Side-chain replacements in a nanobody designed against ribosomal protein bS16

The target was small ribosomal subunit protein bS16 from Candidatus Woesebacteria.

Target sequence: MIKIRLSRLGKRNKPFYRIVAIDESKKREGEPREVLGFWNPVKKEFKINQEKLEDWLKKGAVLNQSVKNLLGK

Starting nanobody, numbered sequentially along the chain: EVKLVESGGGLVQPGGSLRLSCAASGSSFDFVLMGWYRQTPGKQRDLVADIYYLGNTNYGDSVKGRFTISRDNTKNTVYLQMNSLKPEDTAVYYCYGRVGNSPNYWGQGTQVTVSS

This is the structural model for those sequences.
Amino acid sequence: MIKIRLSRLGKRNKPFYRIVAIDESKKREGEPREVLGFWNPVKKEFKINQEKLEDWLKKGAVLNQSVKNLLGK
Amino acid sequence: EVKLVESGGGLVQPGGSLRLSCAASGSSFDFVLMGWYRQTPGKQRDLVADIYYLGNTNYGDSVKGRFTISRDNTKNTVYLQMNSLKPEDTAVYYCYGRVGNSPNYWGQGTQVTVSS
Repeated sequence: MIKIRLSRLGKRNKPFYRIVAIDESKKREGEPREVLGFWNPVKKEFKINQEKLEDWLKKGAVLNQSVKNLLGK
Repeated sequence: EVKLVESGGGLVQPGGSLRLSCAASGSSFDFVLMGWYRQTPGKQRDLVADIYYLGNTNYGDSVKGRFTISRDNTKNTVYLQMNSLKPEDTAVYYCYGRVGNSPNYWGQGTQVTVSS
């Protein structure tokens, strides 16, 4: 199952995230299928490529809860 | 610089319709919430309608069933379809946008006048 989720950049305590489409059925830390945008919690700003997001949703991808919370339900 | 630009206001007879648009430009980010407030002279701004990025909507009680809000995230634009307009809908309509917990961004306002 493909999920749309936040993926943290780096291992330091510098919060910055990519918004990604990724195959959740694989438990390994593999590359995401596609990067859709970003979330910057310091600035409280996000950007999503809406066309790519819509394409993944049409293919049956599911938003995880953290992305739903970010986008306001 | 982030700018919100309203369009679609004007003069219309009671029972008529108008469609407001508000386009955001100059931002490297998207808005969580976009919508409209309205204000008559001497009164507070009142919520008309707003809509979240994923499409959940809120409406003021006085406009439910008559107004419909929508947004096009690819254009960073929000729309307000106003049907069955009444004289009491006369006001300046202000577009707004919110980013996370940031202060709201506001447009300059567009006048809507409902009069015979």

All structures and outcomes described here came from computation, and no affinity was measured.

1. Val32→Met/Tyr105→Phe ranked better than the starting design and became the reference. In CDR1, Val32 had touched only target Phe46, whereas the longer, flexible methionine also reached Trp39 and Leu70, plausibly filling a hydrophobic patch. Binder residues 53 and 54 gained backbone hydrogen bonds with target Leu71. Position 105 in CDR3 made no steady contact either way, but the gain could not be assigned to one replacement.

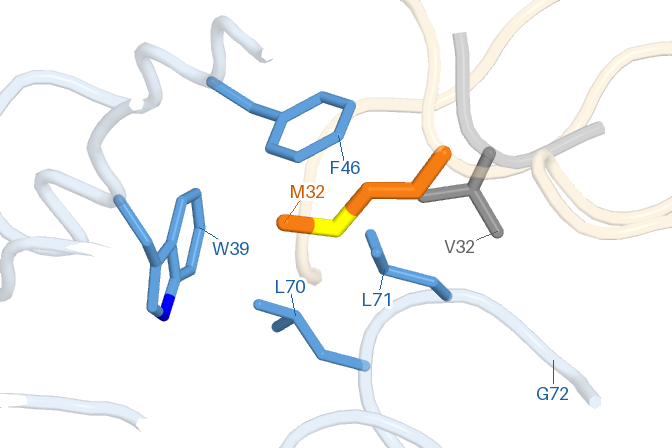
Val32→Met beside target Trp39, Phe46, Leu70 and Leu71, with the old side chain gray, the new one orange and target residues blue. These views use one predicted model apiece and draw its polar contacts as dashes; the description keeps to bonds found in a majority of the models.

2. Tyr53→Pro ranked far worse, and no reliable pose was found. This CDR2 tyrosine had packed against target Phe46, Ile48 and Leu71 and shared a backbone hydrogen bond with Leu71. Proline lacks both the aromatic ring and the amide hydrogen, and it may also have distorted the loop.

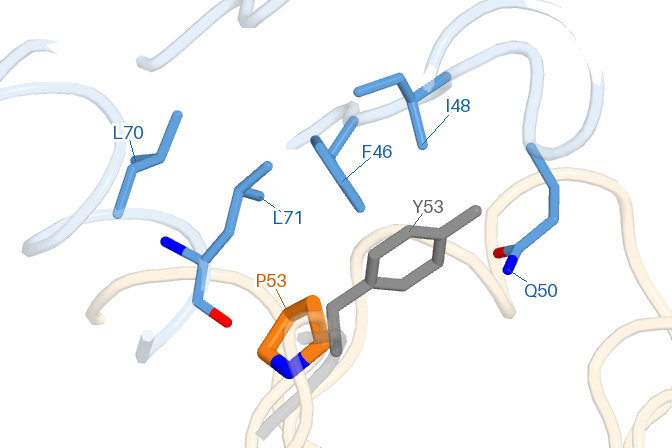
Tyr53→Pro overlaid on the reference pose, near target Phe46, Ile48 and Leu71.

3. Phe29→Ser gave a predicted gain and was carried forward. The CDR1 serine kept the contact with target Glu45 and added a hydrogen bond to the Phe46 backbone, suggesting that a small polar group suited this strand better than a ring. Binder Met32 now reached target Leu71 and Phe105 reached Lys44, although Asp30 lost its bond to the target's Ile48 backbone.

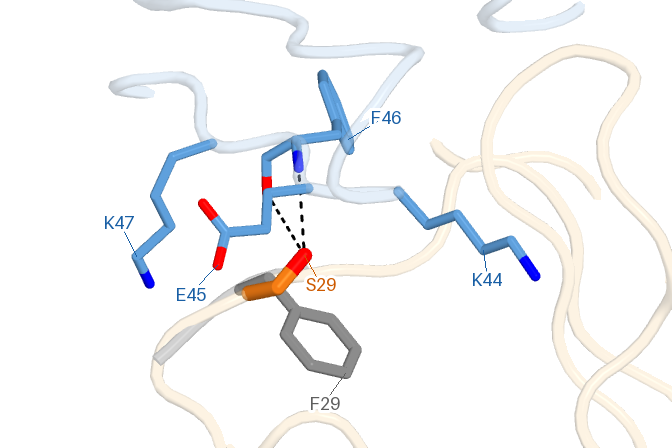
Phe29→Ser beside target Lys44, Glu45, Phe46 and Lys47.

4. Tyr52→Phe/Tyr53→Phe was predicted to bind far worse. Both CDR2 rings kept their target partners: Leu71 and Gly72 for position 52, and Phe46, Ile48, Gln50 and Leu71 for position 53. Binder Met32 lost target Leu71 and Phe105 lost Lys44, but these shifts hardly explained so large a cost for removing the hydroxyls.

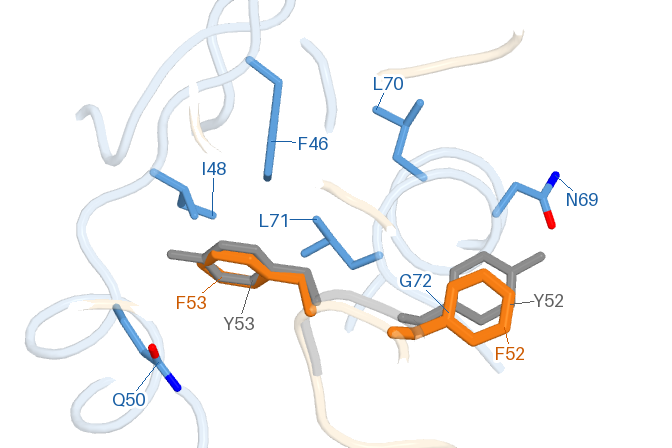
Tyr52→Phe/Tyr53→Phe near target Phe46, Ile48, Gln50, Leu71 and Gly72.

5. Ser29→Phe/Phe105→Tyr, a double reversion, ranked much lower and left the placement uncertain. It removed the serine that bonded to the target's Phe46 backbone and added a hydroxyl to the ring lying against target Lys44. Only Tyr105 distinguished this sequence from variant 1, which cautioned against crediting that earlier gain to Met32 alone.

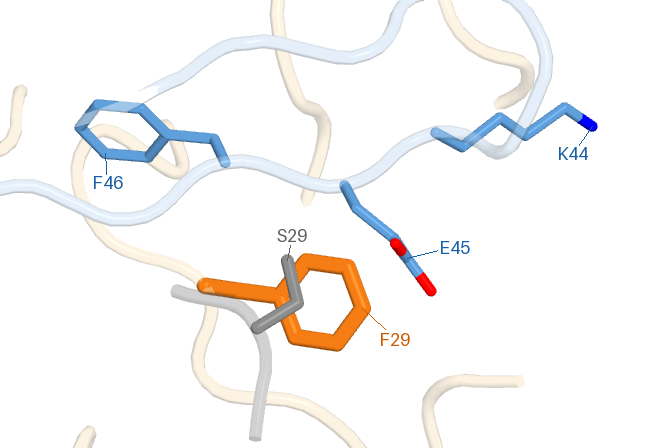
Ser29→Phe overlaid on the reference pose, beside target Lys44, Glu45 and Phe46.

6. Phe31→Trp/Val99→Gly brought a large predicted loss, with no dependable model of the complex. Phe31 in CDR1 had only grazed target Phe46, while Val99 in CDR3 had rested on Lys44 and Glu45. Either the larger ring or the loss of valine's packing and stiffness could have been responsible.

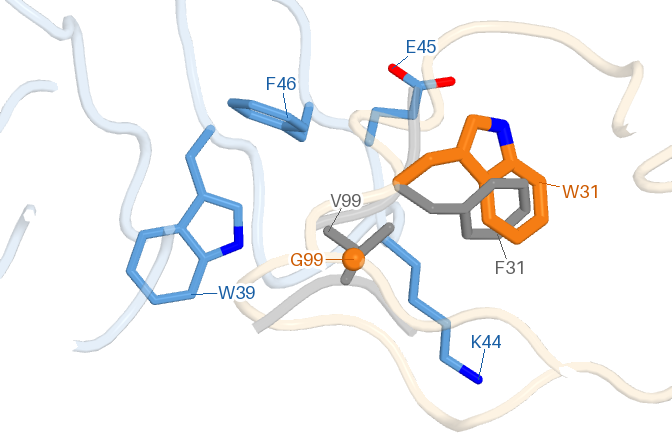
Phe31→Trp/Val99→Gly overlaid on the reference pose, near target Trp39, Lys44, Glu45 and Phe46.

7. Tyr52→Leu ranked far below the reference and could not be placed with confidence. The tyrosine had covered target Leu71 and Gly72 at the end of a helix. Glycine leaves the backbone exposed, and a flat ring probably fitted that surface better than a branched chain, although variant 4 left it doubtful that any ring would do.

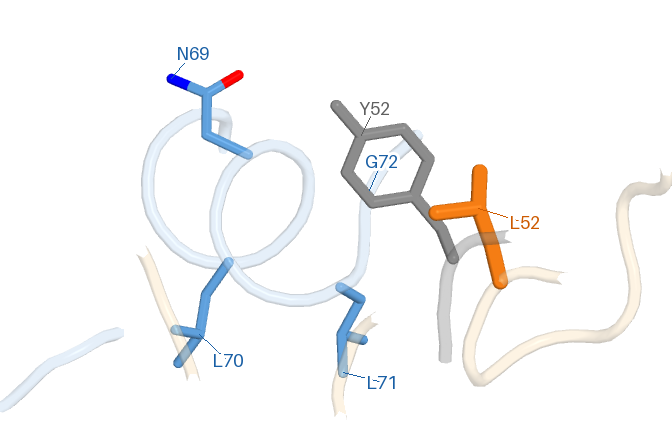
Tyr52→Leu beside target Asn69, Leu70, Leu71 and Gly72.

8. Tyr53→Val/Leu54→Val was expected to hurt severely, and the pose became uncertain. In CDR2, Leu54 had packed on target Leu53, Leu71 and Lys73, beside the surface covered by binder Tyr53. The valines remained hydrophobic but may have been too short to reach these partners.

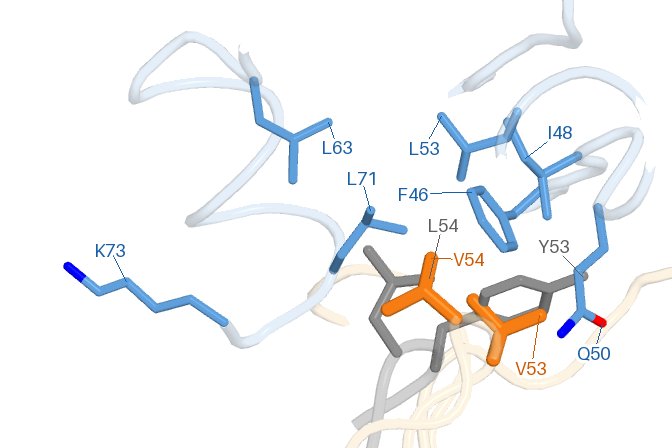
Tyr53→Val/Leu54→Val near target Phe46, Ile48, Leu53, Leu71 and Lys73.

9. Asp30→Ser/Arg98→Thr ranked higher and became the new reference. In CDR1, serine gave up the aspartate's salt bridge to target Lys47 but kept the packing and backbone hydrogen bond with Phe46, so the charge pair appeared dispensable. Position 98 in CDR3 had no steady contact before or after. In CDR2, Tyr52 gained target Lys73, Leu54 exchanged Lys73 for Gly72, and Asn56 bonded to the Gly72 backbone. Neither replacement was tested alone.

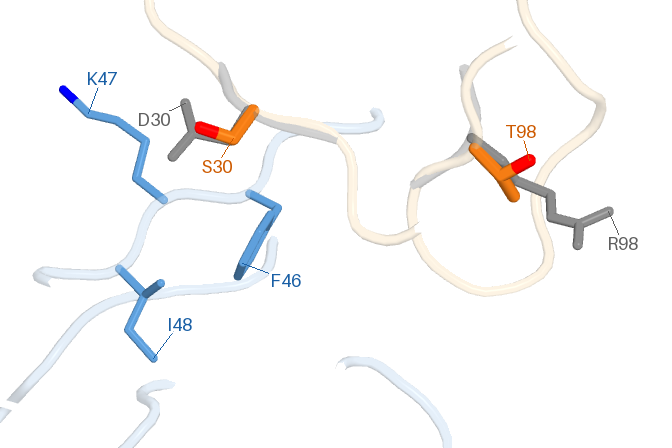
Asp30→Ser/Arg98→Thr, with target Phe46, Lys47 and Ile48.

10. A large predicted loss followed Phe31→Leu/Val99→Thr, which yielded no trustworthy pose. Threonine resembles valine in shape but made the group facing target Lys44 and Glu45 more polar. Phe31 had scarcely met target Phe46, so any role it had may have lain in supporting its own loop.

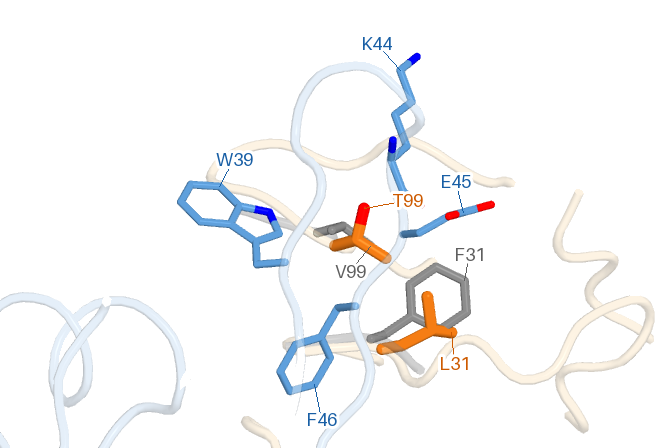
Phe31→Leu/Val99→Thr near target Trp39, Lys44, Glu45 and Phe46.

11. Tyr53→His/Val99→Glu ranked far worse, without a settled binding position. Histidine offered a smaller, more polar ring to target Phe46, Ile48 and Leu71. Glutamate might have paired with target Lys44, but it could equally have been repelled by Glu45, which the neutral valine had also touched.

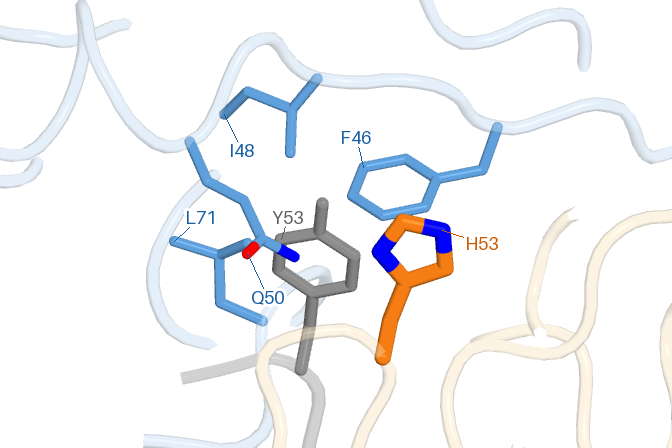
Tyr53→His beside target Phe46, Ile48, Gln50 and Leu71.

12. Tyr52→Asn/Tyr53→Asn was predicted to bind much worse, and its docking was unresolved. The tyrosines had together covered target Phe46, Ile48, Gln50 and the stretch from Leu70 to Lys73. Short amides presumably could not replace that broad, largely nonpolar packing.

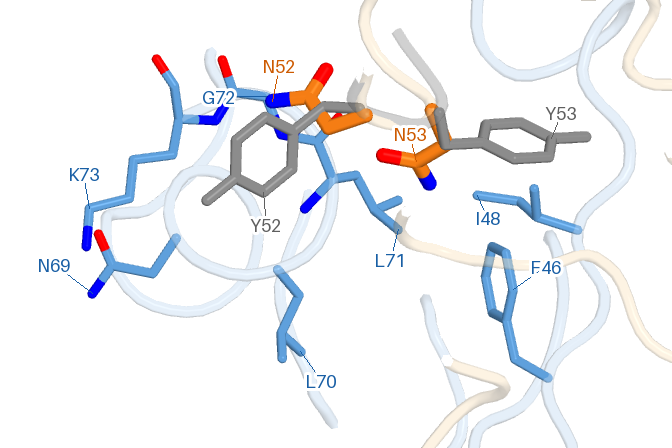
Tyr52→Asn/Tyr53→Asn overlaid on the reference pose, near target Phe46, Ile48 and Leu70 to Lys73.

13. Gly100→Tyr ranked lower. The CDR3 glycine had only brushed target Trp39 and Leu70, whereas tyrosine packed on Trp39, Pro41 and Lys44. New hydrogen bonds also appeared, including one from binder Ser28 to target Lys47. However, Ser29 lost target Glu45 and Tyr52 lost Leu70 and Lys73, suggesting that the added bulk shifted the nanobody off more useful contacts.

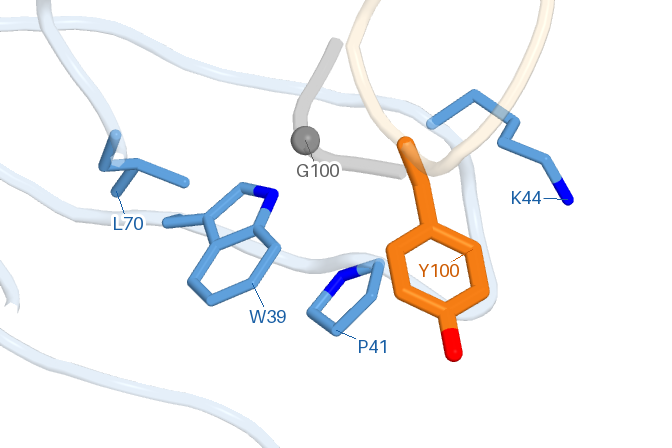
Gly100→Tyr beside target Trp39, Pro41, Lys44 and Leu70.

14. Leu33→Thr left the ranking essentially unchanged and was not retained. The CDR1 leucine had made no steady contact, and threonine only skimmed target Leu70. In CDR3, Val99 gained target Phe46, and Asn104 took over a Lys44 contact from Ser102. Position 33 thus seemed peripheral.

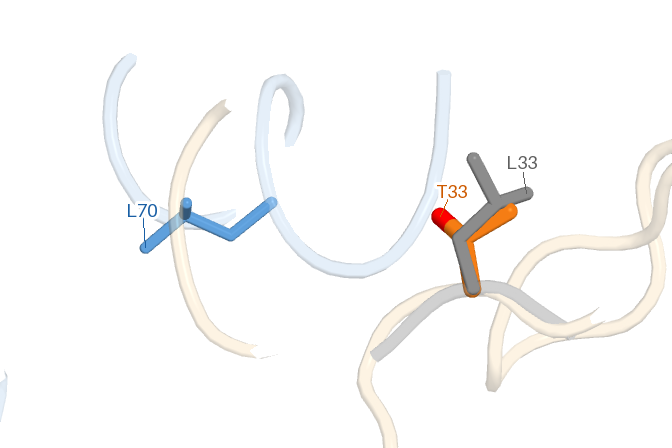
Leu33→Thr near target Leu70.

15. Met32→Tyr/Tyr53→Gln ranked far lower, with no convincing pose. Methionine had fitted among target Trp39, Phe46, Leu70 and Leu71, where a rigid ring may have been hard to accommodate. Glutamine simultaneously removed the neighbouring aromatic packing on target Phe46, Ile48 and Leu71, so the two effects could not be separated.

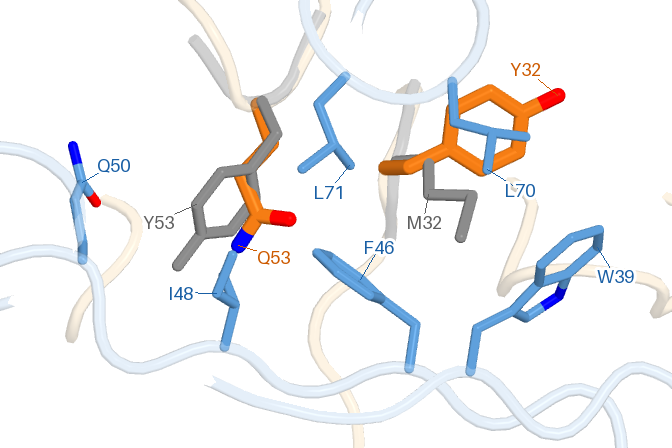
Met32→Tyr/Tyr53→Gln overlaid on the reference pose, near target Trp39, Phe46, Ile48, Leu70 and Leu71.

16. For Tyr53→Trp/Leu54→Gln the predicted loss was large, and the binding geometry remained undefined. Both original residues had packed on target Leu71 and bonded to its backbone. Tryptophan may have been too bulky there, or glutamine too polar to replace leucine against target Leu71 and Gly72.

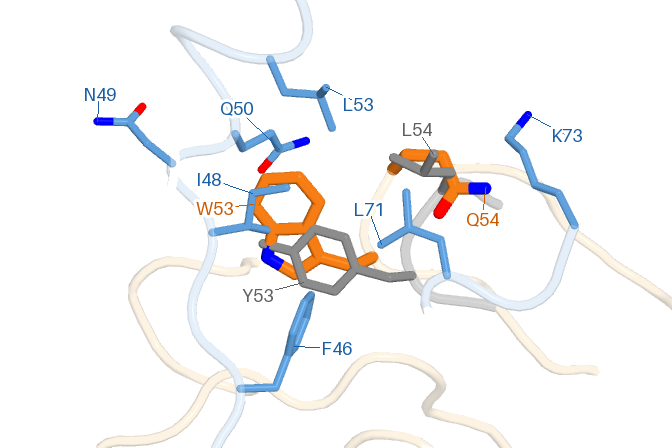
Tyr53→Trp/Leu54→Gln near target Phe46, Ile48, Leu53, Leu71 and Lys73.

17. Tyr52→Arg was expected to hurt. Arginine kept target Leu71 and Gly72 and formed a hydrogen bond to the Leu70 backbone, but it lost the tyrosine's packing on Leu70 and Lys73. Binder Asn56 also lost its bonds to the backbone of target Gly72 and Lys73. The planar guanidinium group appeared to be only a partial substitute for the phenolic ring.

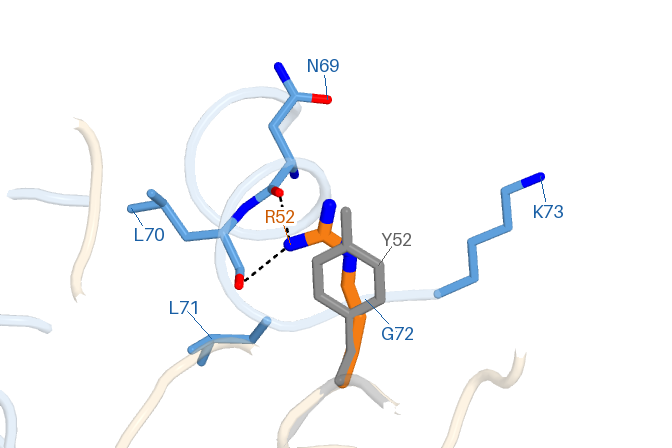
Tyr52→Arg beside target Leu70, Leu71, Gly72 and Lys73.

18. Tyr53→His/Val99→Thr ranked much worse and gave no reliable placement. It again put more polar groups against both the target's Phe46, Ile48 and Leu71 patch and its Lys44 and Glu45. Each replacement had already appeared in a poorly ranked pair, but neither had been isolated.

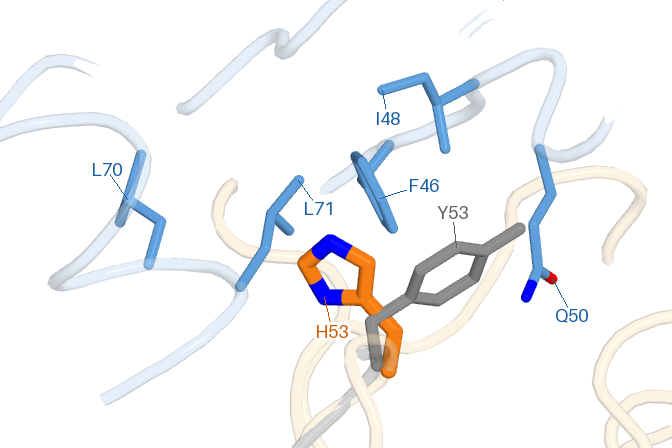
Tyr53→His overlaid on the reference pose, near target Phe46, Ile48, Gln50 and Leu71.

19. Ser30→Leu/Gly100→Ala produced a large predicted loss. Leucine kept the serine's interactions with target Phe46 and added packing on Lys47, while alanine packed on target Trp39, which glycine had barely reached. Yet binder Met32 lost target Leu71, and Tyr52 lost Leu70 and Lys73, as it had with Tyr100. A side chain at 100 may therefore have disturbed the fit, although Leu30 could also have contributed.

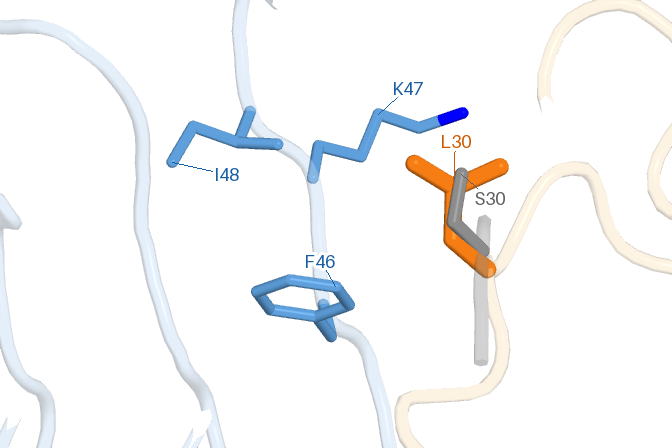
Ser30→Leu beside target Phe46, Lys47 and Ile48.

Variant 9 was the best design overall, carrying Phe29→Ser/Asp30→Ser/Val32→Met/Arg98→Thr/Tyr105→Phe. It ranked far better than the starting design, and its interface was modelled with confidence.

Final sequence: EVKLVESGGGLVQPGGSLRLSCAASGSSSSFMLMGWYRQTPGKQRDLVADIYYLGNTNYGDSVKGRFTISRDNTKNTVYLQMNSLKPEDTAVYYCYGTVGNSPNFWGQGTQVTVSS

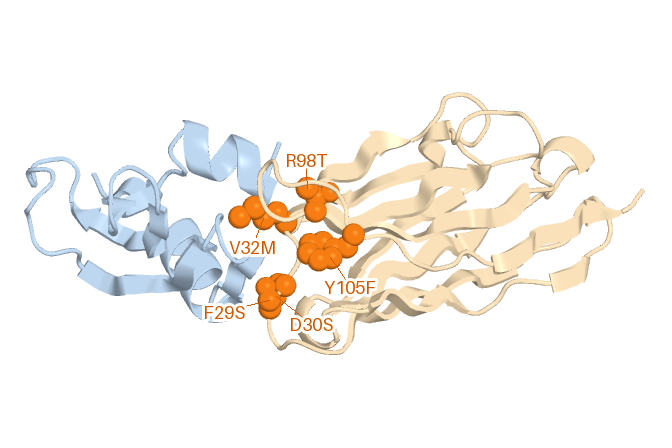
The final complex, with the target pale blue, the binder pale orange and side chains that differ from the start shown as orange spheres.

The predictions favored a binder that covered the target's hydrophobic Trp39, Phe46, Ile48, Leu70 and Leu71 while hydrogen bonding to exposed backbone. CDR2 carried much of this interface, with tyrosines at 52 and 53, leucine at 54, and Asn56 bonding to target Gly72 and Lys73. In CDR1, the preferred combination was a flexible, nonpolar methionine at 32 with small serines at 29 and 30 along the target's Phe46 strand; a salt bridge to Lys47 was not required. In CDR3, it was Val99 and Phe105 against target Lys44, with glycine at 100.

The predictions argued against replacing either CDR2 tyrosine, since every variant that did so ranked lower, and against adding bulk at 100. Changes at binder positions 31, 54 and 99 also fared badly, though only in pairs, so those preferences were less certain. New local contacts did not help when established packing on target Leu70 to Lys73 was lost.